A threonine on a helix of the target, a VapC45 PIN like domain-containing protein, lay nestled among a nanobody's aromatic and leucine side chains. Beside it, the helix ran out into a loop bearing methionine, aspartate and arginine. All structures and binding outcomes here were computed, and none was measured in an experiment.

Target: MKLLVDNNLAPRLGRGLGALFDGIHEVVHIKDKFGTGSLPDEAWIEALGKEGGWCVLSADRRIAAKKPSRDLFLRSNLIGFFPLPAVTRLPLTSLTARILYLWPVLETTAGAMDRGCFEVGIKGNRLRPIA

Starting nanobody: EVQLVESGGGLVQPGGSLRLSCAASGVNPDFSSMGWFRQAPGKGREFVATHKWSSDGSRTNYADSVKGRFTISRDNAGNSVYLQMNSLRAEDTAVYYCLFADAIAARYGEEYLYWGQGTQVTVSS

Predicted starting complex, target first:
Amino acid sequence: MKLLVDNNLAPRLGRGLGALFDGIHEVVHIKDKFGTGSLPDEAWIEALGKEGGWCVLSADRRIAAKKPSRDLFLRSNLIGFFPLPAVTRLPLTSLTARILYLWPVLETTAGAMDRGCFEVGIKGNRLRPIA
Amino acid sequence: EVQLVESGGGLVQPGGSLRLSCAASGVNPDFSSMGWFRQAPGKGREFVATHKWSSDGSRTNYADSVKGRFTISRDNAGNSVYLQMNSLRAEDTAVYYCLFADAIAARYGEEYLYWGQGTQVTVSS
């Protein structure tokens, strides 16, 4: 799985997961991939779409909620994982543990789907599809 | 009710071959993915291969560890998926689970992933 961690989540989350999965999965924070975290959504969405095979972890649920950004995201064949505020407010260790607990369903979704937007909740072992 | 039934597992020597089958019932195969995940003892479930139907035709994807050795195929009706496993190794020993993924259900916020019961593959000399 290739996973981009958006700028609204800590760089340490992306770097920690990248180190843990080195040689198995590619996990990178947007600042490390593009040299900046201040890209417009259109720019990094289109760049990932051209590379192909990317998933995105982002606290910005507006990407999935607003039709122009949702349509661009889906047309770019991206899979988005969008944590709810209850998840994004967790301490980094608890947030990381939640993502690791859900890793099997993230990987299943990435392997099985071409595109989609999926909500990450505070409990359970499932994702809620939202687009 | 969606049901997935795997078959074709067994005991085989290293370098041998097996063919897994999965039959899905209660599904609409249009715009769907079928595939295989596996779980070795004491490990998490990991991706093996998928066959996806989309508006652009069909696509297959493989885990790097199985590329060139495993081939996924799907019947014309789309209700069955097969995994031809060649050049088997000890590290391929696992329970293999069939997956059905419904892209239309996911679009409408419905349950989109379904699993079979699993079939054991053991590679041992």

That threonine was the target's Thr108. Numbering runs sequentially along each chain, without an antibody scheme, and every substitution was made in the binder.

The first candidate changed leucine 99 to arginine and tyrosine 112 to methionine, both in the CDR3 loop. The leucine had rested on target Thr108, while the tyrosine had hydrogen-bonded to target Thr109 and lain against target Phe118 and Pro129. The predicted binding outlook was strongly negative. No reliable pose emerged. Burying a charge or losing the ring and its hydroxyl could each have been responsible.

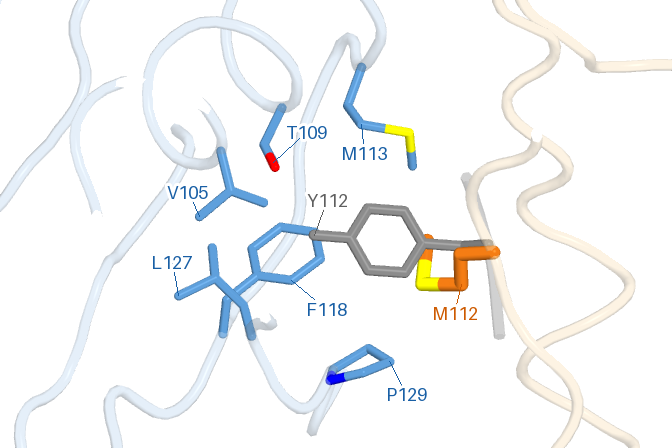
Tyrosine 112 to methionine is overlaid on the earlier pose near target Thr109, Phe118 and Pro129, with the old side chain gray, the new orange and target residues blue. Dashes in these pictures mark polar contacts in a single prediction; the discussion ignores those that don't recur across predictions.

Again from the starting design, tyrosine 112 to methionine was paired with arginine 59 to serine. This CDR2 arginine had formed a salt bridge with target Asp114, close to the like charge of target Arg115. The computed effect on binding was strongly negative. The binder could not be placed with confidence, and suspicion fell on the shared loss of tyrosine.

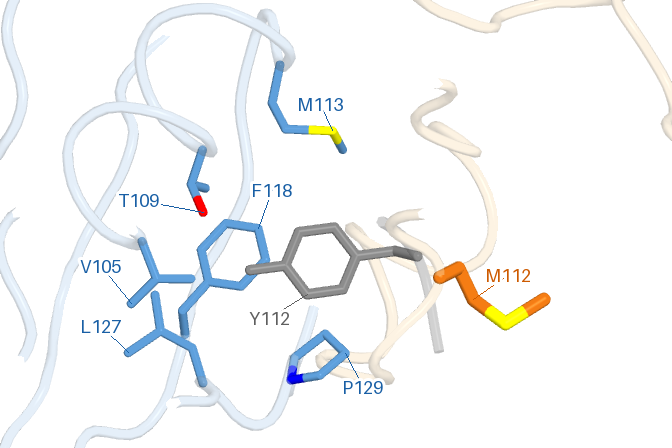
Tyrosine 112 to methionine is shown on the earlier pose among target Thr109, Met113 and Phe118.

The next candidate changed alanine 101 to serine and tyrosine 112 to arginine. The alanine had grazed target Ala112 and Met113, near the tyrosine's patch. So edited, the nanobody was expected to bind far less strongly than the starting design. Its pose was uncertain, plausibly because a flexible, charged arginine replaces an aromatic ring poorly.

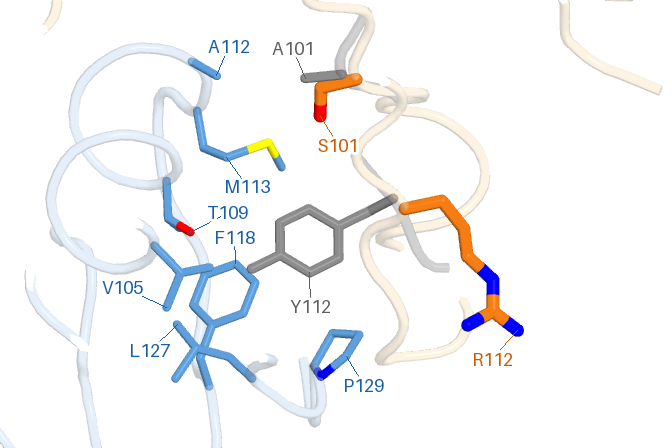
Tyrosine 112 to arginine and alanine 101 to serine are overlaid on the earlier pose beside target Ala112, Met113 and Phe118.

Glutamate 110 to methionine came with leucine 113 to valine. The glutamate had brushed target Pro129, and the leucine had pressed on target Thr108. With these substitutions, predicted binding weakened, leaving the starting design in place. There was no dependable pose, though valine may have been too short to cover the threonine.

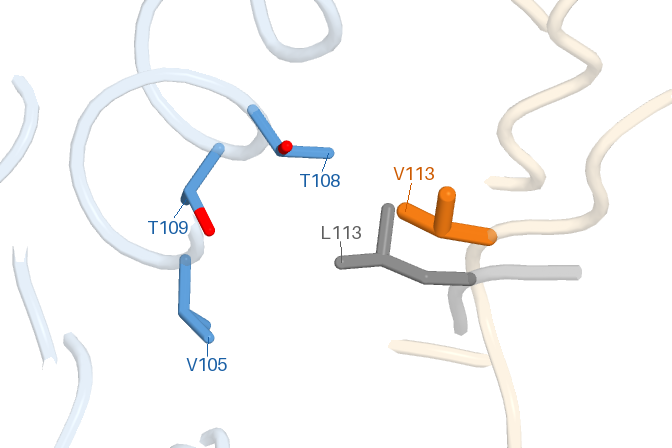
Leucine 113 to valine appears beside target Val105, Thr108 and Thr109.

Another candidate changed serine 33 to glycine in CDR1 and lysine 52 to leucine in CDR2. The serine had hydrogen-bonded to the target backbone at Ala112. The lysine had done so at Gly111 and Met113, and had formed a salt bridge with target Asp114. The pair was predicted to be affinity-enhancing, and this became the best design so far. Leu52 lay against target Ala112, Met113 and Asp114, Gly33 only skimmed the target, and binder Thr50 settled onto target Gly111. Close packing may have been worth more here than polar bonds, which must repay the cost of shedding water.

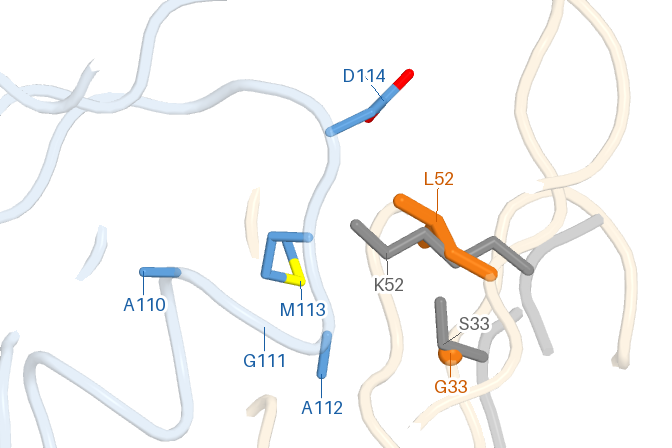
Lysine 52 to leucine and serine 33 to glycine face the target stretch from Ala110 to Asp114.

On that design, arginine 107 to tyrosine was combined with tyrosine 108 to arginine. The original arginine had just reached target Ala131, and the original tyrosine had no lasting contact. Following these substitutions, modelled binding was essentially unaltered, and they were set aside. Tyr107 leaned on target Ala131, but losses elsewhere, including a salt bridge from binder Asp56 to target Arg115, may have offset this.

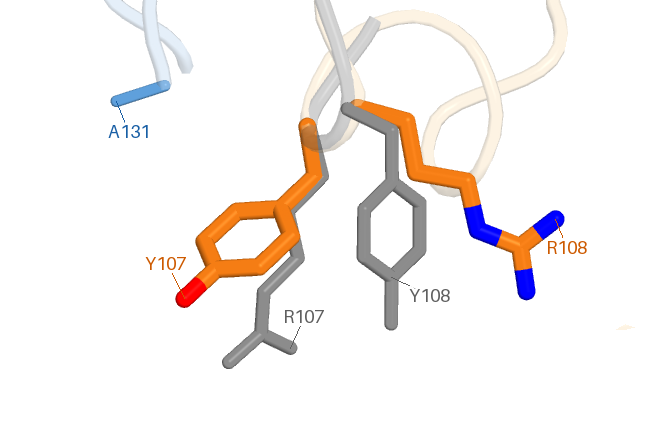
Arginine 107 to tyrosine and tyrosine 108 to arginine are drawn with target Ala131.

Serine 55 to isoleucine and glycine 109 to threonine replaced residues in faint contact with target Arg115 and Pro129, respectively. The computed outlook was much poorer than for the best design so far. No convincing pose was found. CDR3 may have needed glycine's small size or backbone freedom.

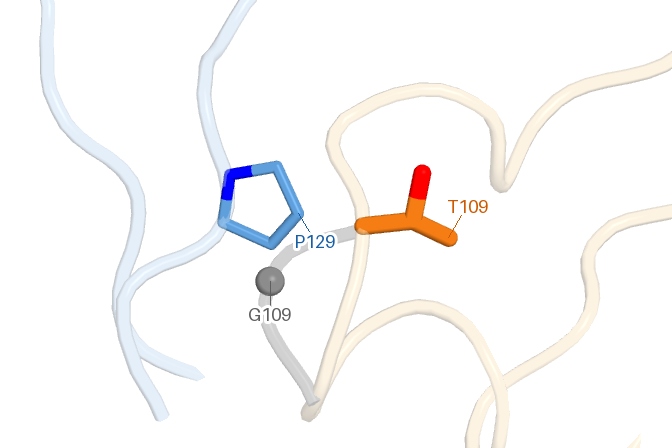
Glycine 109 to threonine is overlaid on the earlier pose near target Pro129.

Next came serine 58 to glycine, at a position without steady target contact, and arginine 107 to tyrosine, at the fringe of target Ala131. The predicted effect was about neutral, so the best design so far stood. Tyr107 lightly touched target Arg70, Leu74, Ile130 and Ala131. Binder Ala106 gained packing against target Phe118, perhaps balancing the loss of binder Asp56's salt bridge.

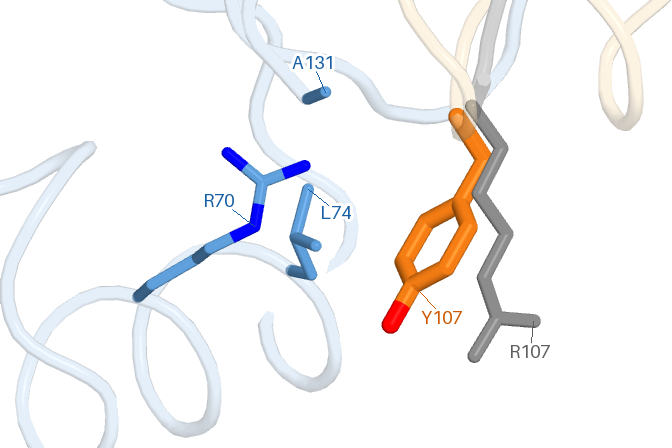
Arginine 107 to tyrosine is shown with target Arg70, Leu74 and Ala131.

Alanine 103 to glutamate was then tried with tyrosine 108 to arginine. The alanine had grazed target Met113, while the tyrosine had no steady partner on the target. With this pair, the nanobody was expected to bind more strongly, and both were carried forward. Glu103 lay along target Met113 and formed a salt bridge with target Arg115, despite the nearby negative charge of target Asp114, which paired with binder Arg59. Arg108 made no lasting contact, so the glutamate seemed the likelier contributor.

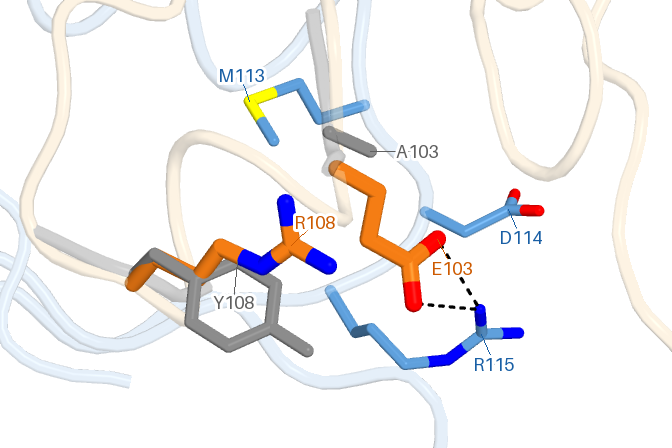
Alanine 103 to glutamate and tyrosine 108 to arginine appear with target Met113, Asp114 and Arg115.

Serine 58 to glycine and arginine 107 to tyrosine returned on this new background, where the serine still lacked steady contact and the arginine rested on target Ala131. With them, predicted binding improved, giving a new best design so far. Tyr107 packed against target Arg70 and Leu74 and hydrogen-bonded through its own backbone to that arginine, while Gly58 stayed uninvolved. The preceding substitutions may have positioned CDR3 to make use of a previously neutral pair.

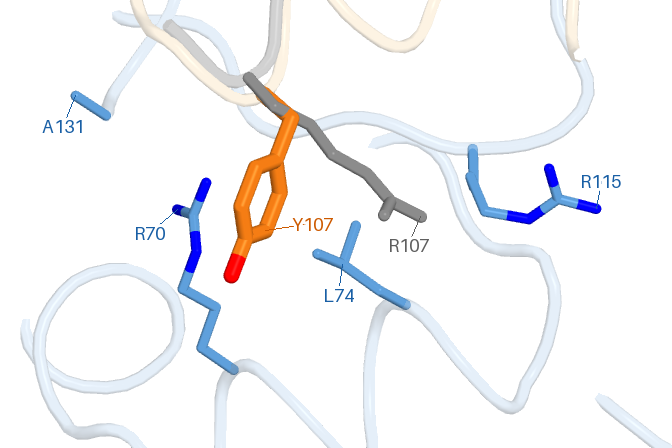
Arginine 107 to tyrosine is drawn among target Arg70, Leu74, Arg115 and Ala131.

Tyrosine 112 to lysine was joined by leucine 113 to proline. The tyrosine had touched target Thr109, Met113, Phe118 and Pro129, and the leucine target Thr108. The prediction classed this candidate as sharply affinity-reducing. It had no trustworthy pose, probably because the ring was gone, proline constrained the backbone, or both.

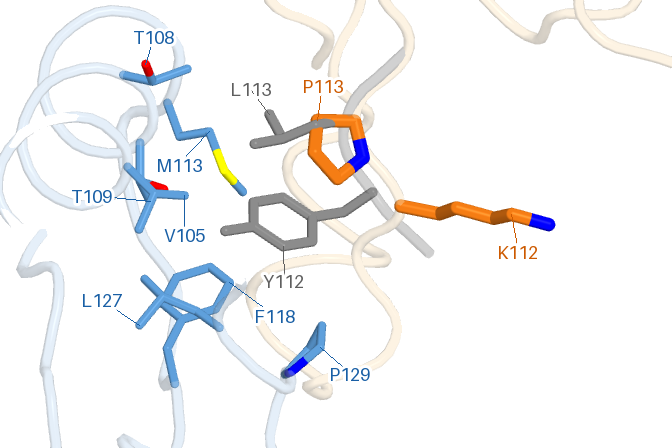
Tyrosine 112 to lysine and leucine 113 to proline are overlaid on the earlier pose near target Thr108, Thr109 and Phe118.

Leucine 99 to valine and arginine 108 to leucine altered one residue resting on target Thr108 and another just reaching target Ala131. Following this change, computed binding was reduced. Leu108 remained marginal and Val99 scarcely met the threonine, suggesting that leucine's length mattered at position 99.

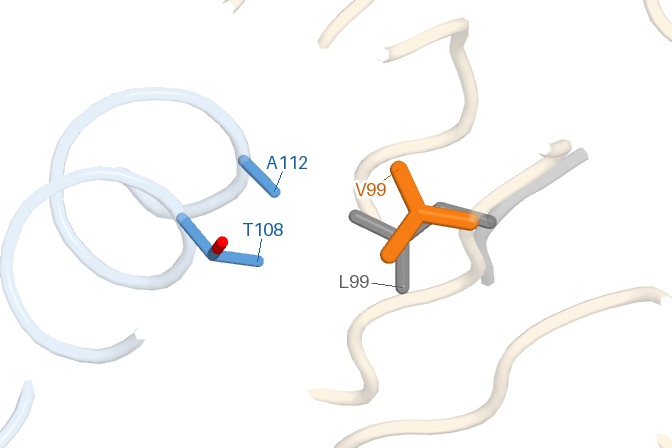
Leucine 99 to valine appears beside target Thr108 and Ala112.

Alanine 101 to methionine accompanied glycine 109 to tyrosine. The alanine had fitted against target Ala112 and Met113, and the glycine had skimmed target Pro129 and Ala131. The modelled outlook was strongly negative. The pose was unresolved, although either larger side chain might have crowded the interface.

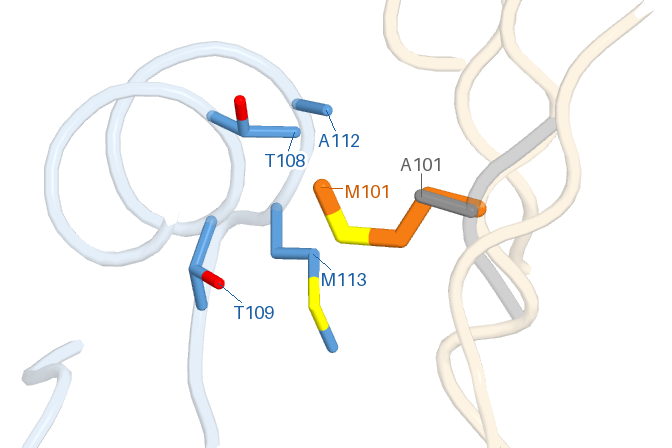
Alanine 101 to methionine is overlaid on the earlier pose by target Ala112 and Met113.

Glycine 33 to serine, a reversion at the edge of target Ala112, was combined with leucine 113 to methionine, over target Thr108. The predicted effect was negative. Met113 of the binder lay against the target's Met113 instead of the threonine. Ser33 regained its hydrogen bond, but binder Thr50 and Leu52 lost packing on target Ala112, as though the serine held them away.

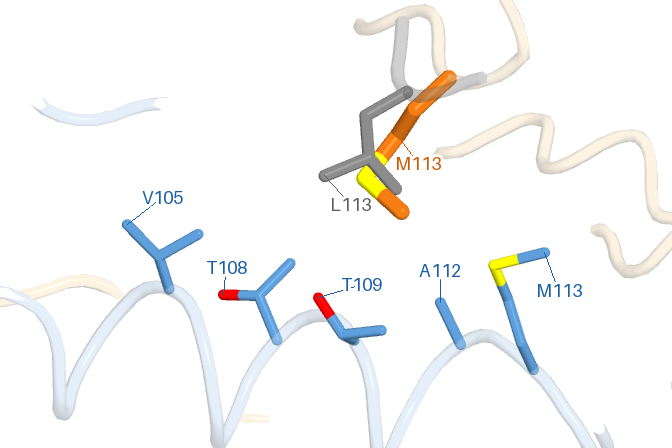
Leucine 113 to methionine is shown with target Thr108, Ala112 and Met113.

Glycine 33 to serine, beside target Ala112, was also paired with serine 55 to glycine, which replaced a residue by then lacking steady contact. This nanobody was expected to bind less strongly than the best design so far. Gly55 found no partner, while the same hydrogen bond returned and the same packing vanished, strengthening the case against Ser33.

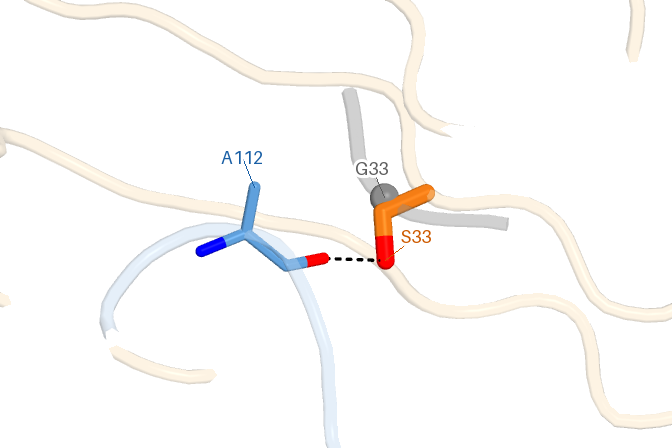
Glycine 33 to serine is drawn next to target Ala112.

Glycine 109 to lysine came with leucine 113 to methionine. The glycine had brushed target Pro129 and Ala131, and the leucine had covered target Thr108. With both substitutions, predicted binding weakened greatly. Lys109 reached target Ile130 and the methionine kept the threonine contact, but binder Thr50, Leu99 and Ala106 all lost packing. A side chain at position 109 may have displaced the loop, consistent with the threonine and tyrosine candidates, though none tested that position alone.

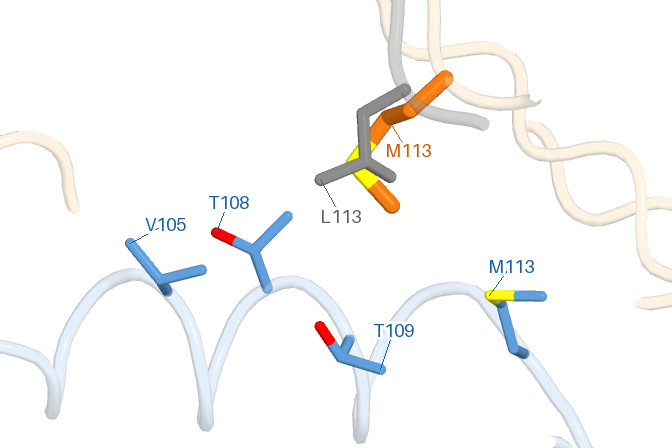
Leucine 113 to methionine appears among target Val105, Thr108, Thr109 and Met113.

The best design overall carried serine 33 to glycine, lysine 52 to leucine, serine 58 to glycine, alanine 103 to glutamate, arginine 107 to tyrosine and tyrosine 108 to arginine. Its interface was confidently modelled, and its predicted binding was far better than at the start.

Final nanobody: EVQLVESGGGLVQPGGSLRLSCAASGVNPDFSGMGWFRQAPGKGREFVATHLWSSDGGRTNYADSVKGRFTISRDNAGNSVYLQMNSLRAEDTAVYYCLFADEIAAYRGEEYLYWGQGTQVTVSS

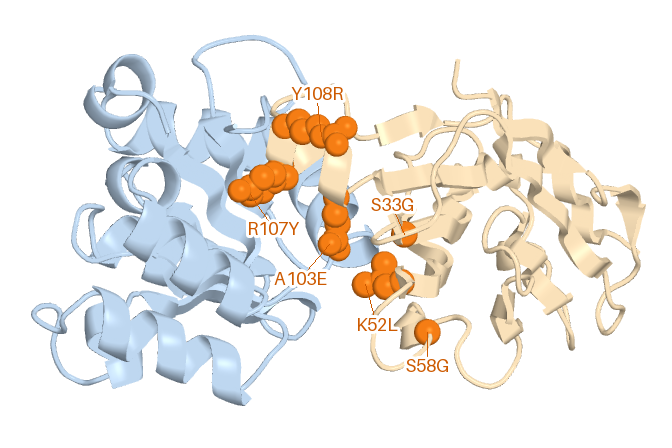
The final complex shows the target in pale blue and the binder in pale orange, with side chains that differ from the start as orange spheres.

Against this target, the predictions favored surrounding target Thr108 with binder Phe37, Leu99, Leu113 and Trp115, and keeping binder Tyr112 to bond with target Thr109 and cover target Met113, Phe118 and Pro129. Around target Ala112, they favored close packing from binder Thr50, Leu52 and a small Ala101, with glycine at position 33. Binder Arg59, Glu103 and Glu111 supplied opposite charges for target Asp114, Arg115 and Arg126, respectively, and binder Tyr107 suited target Arg70 and Leu74 once Glu103 and Arg108 were in the loop. Although substitutions always came in pairs, the predictions argued against replacing the binder's Tyr112 or its leucines at 99 and 113, enlarging its Ala101 or Gly109, or gaining a hydrogen bond at the expense of neighboring packing.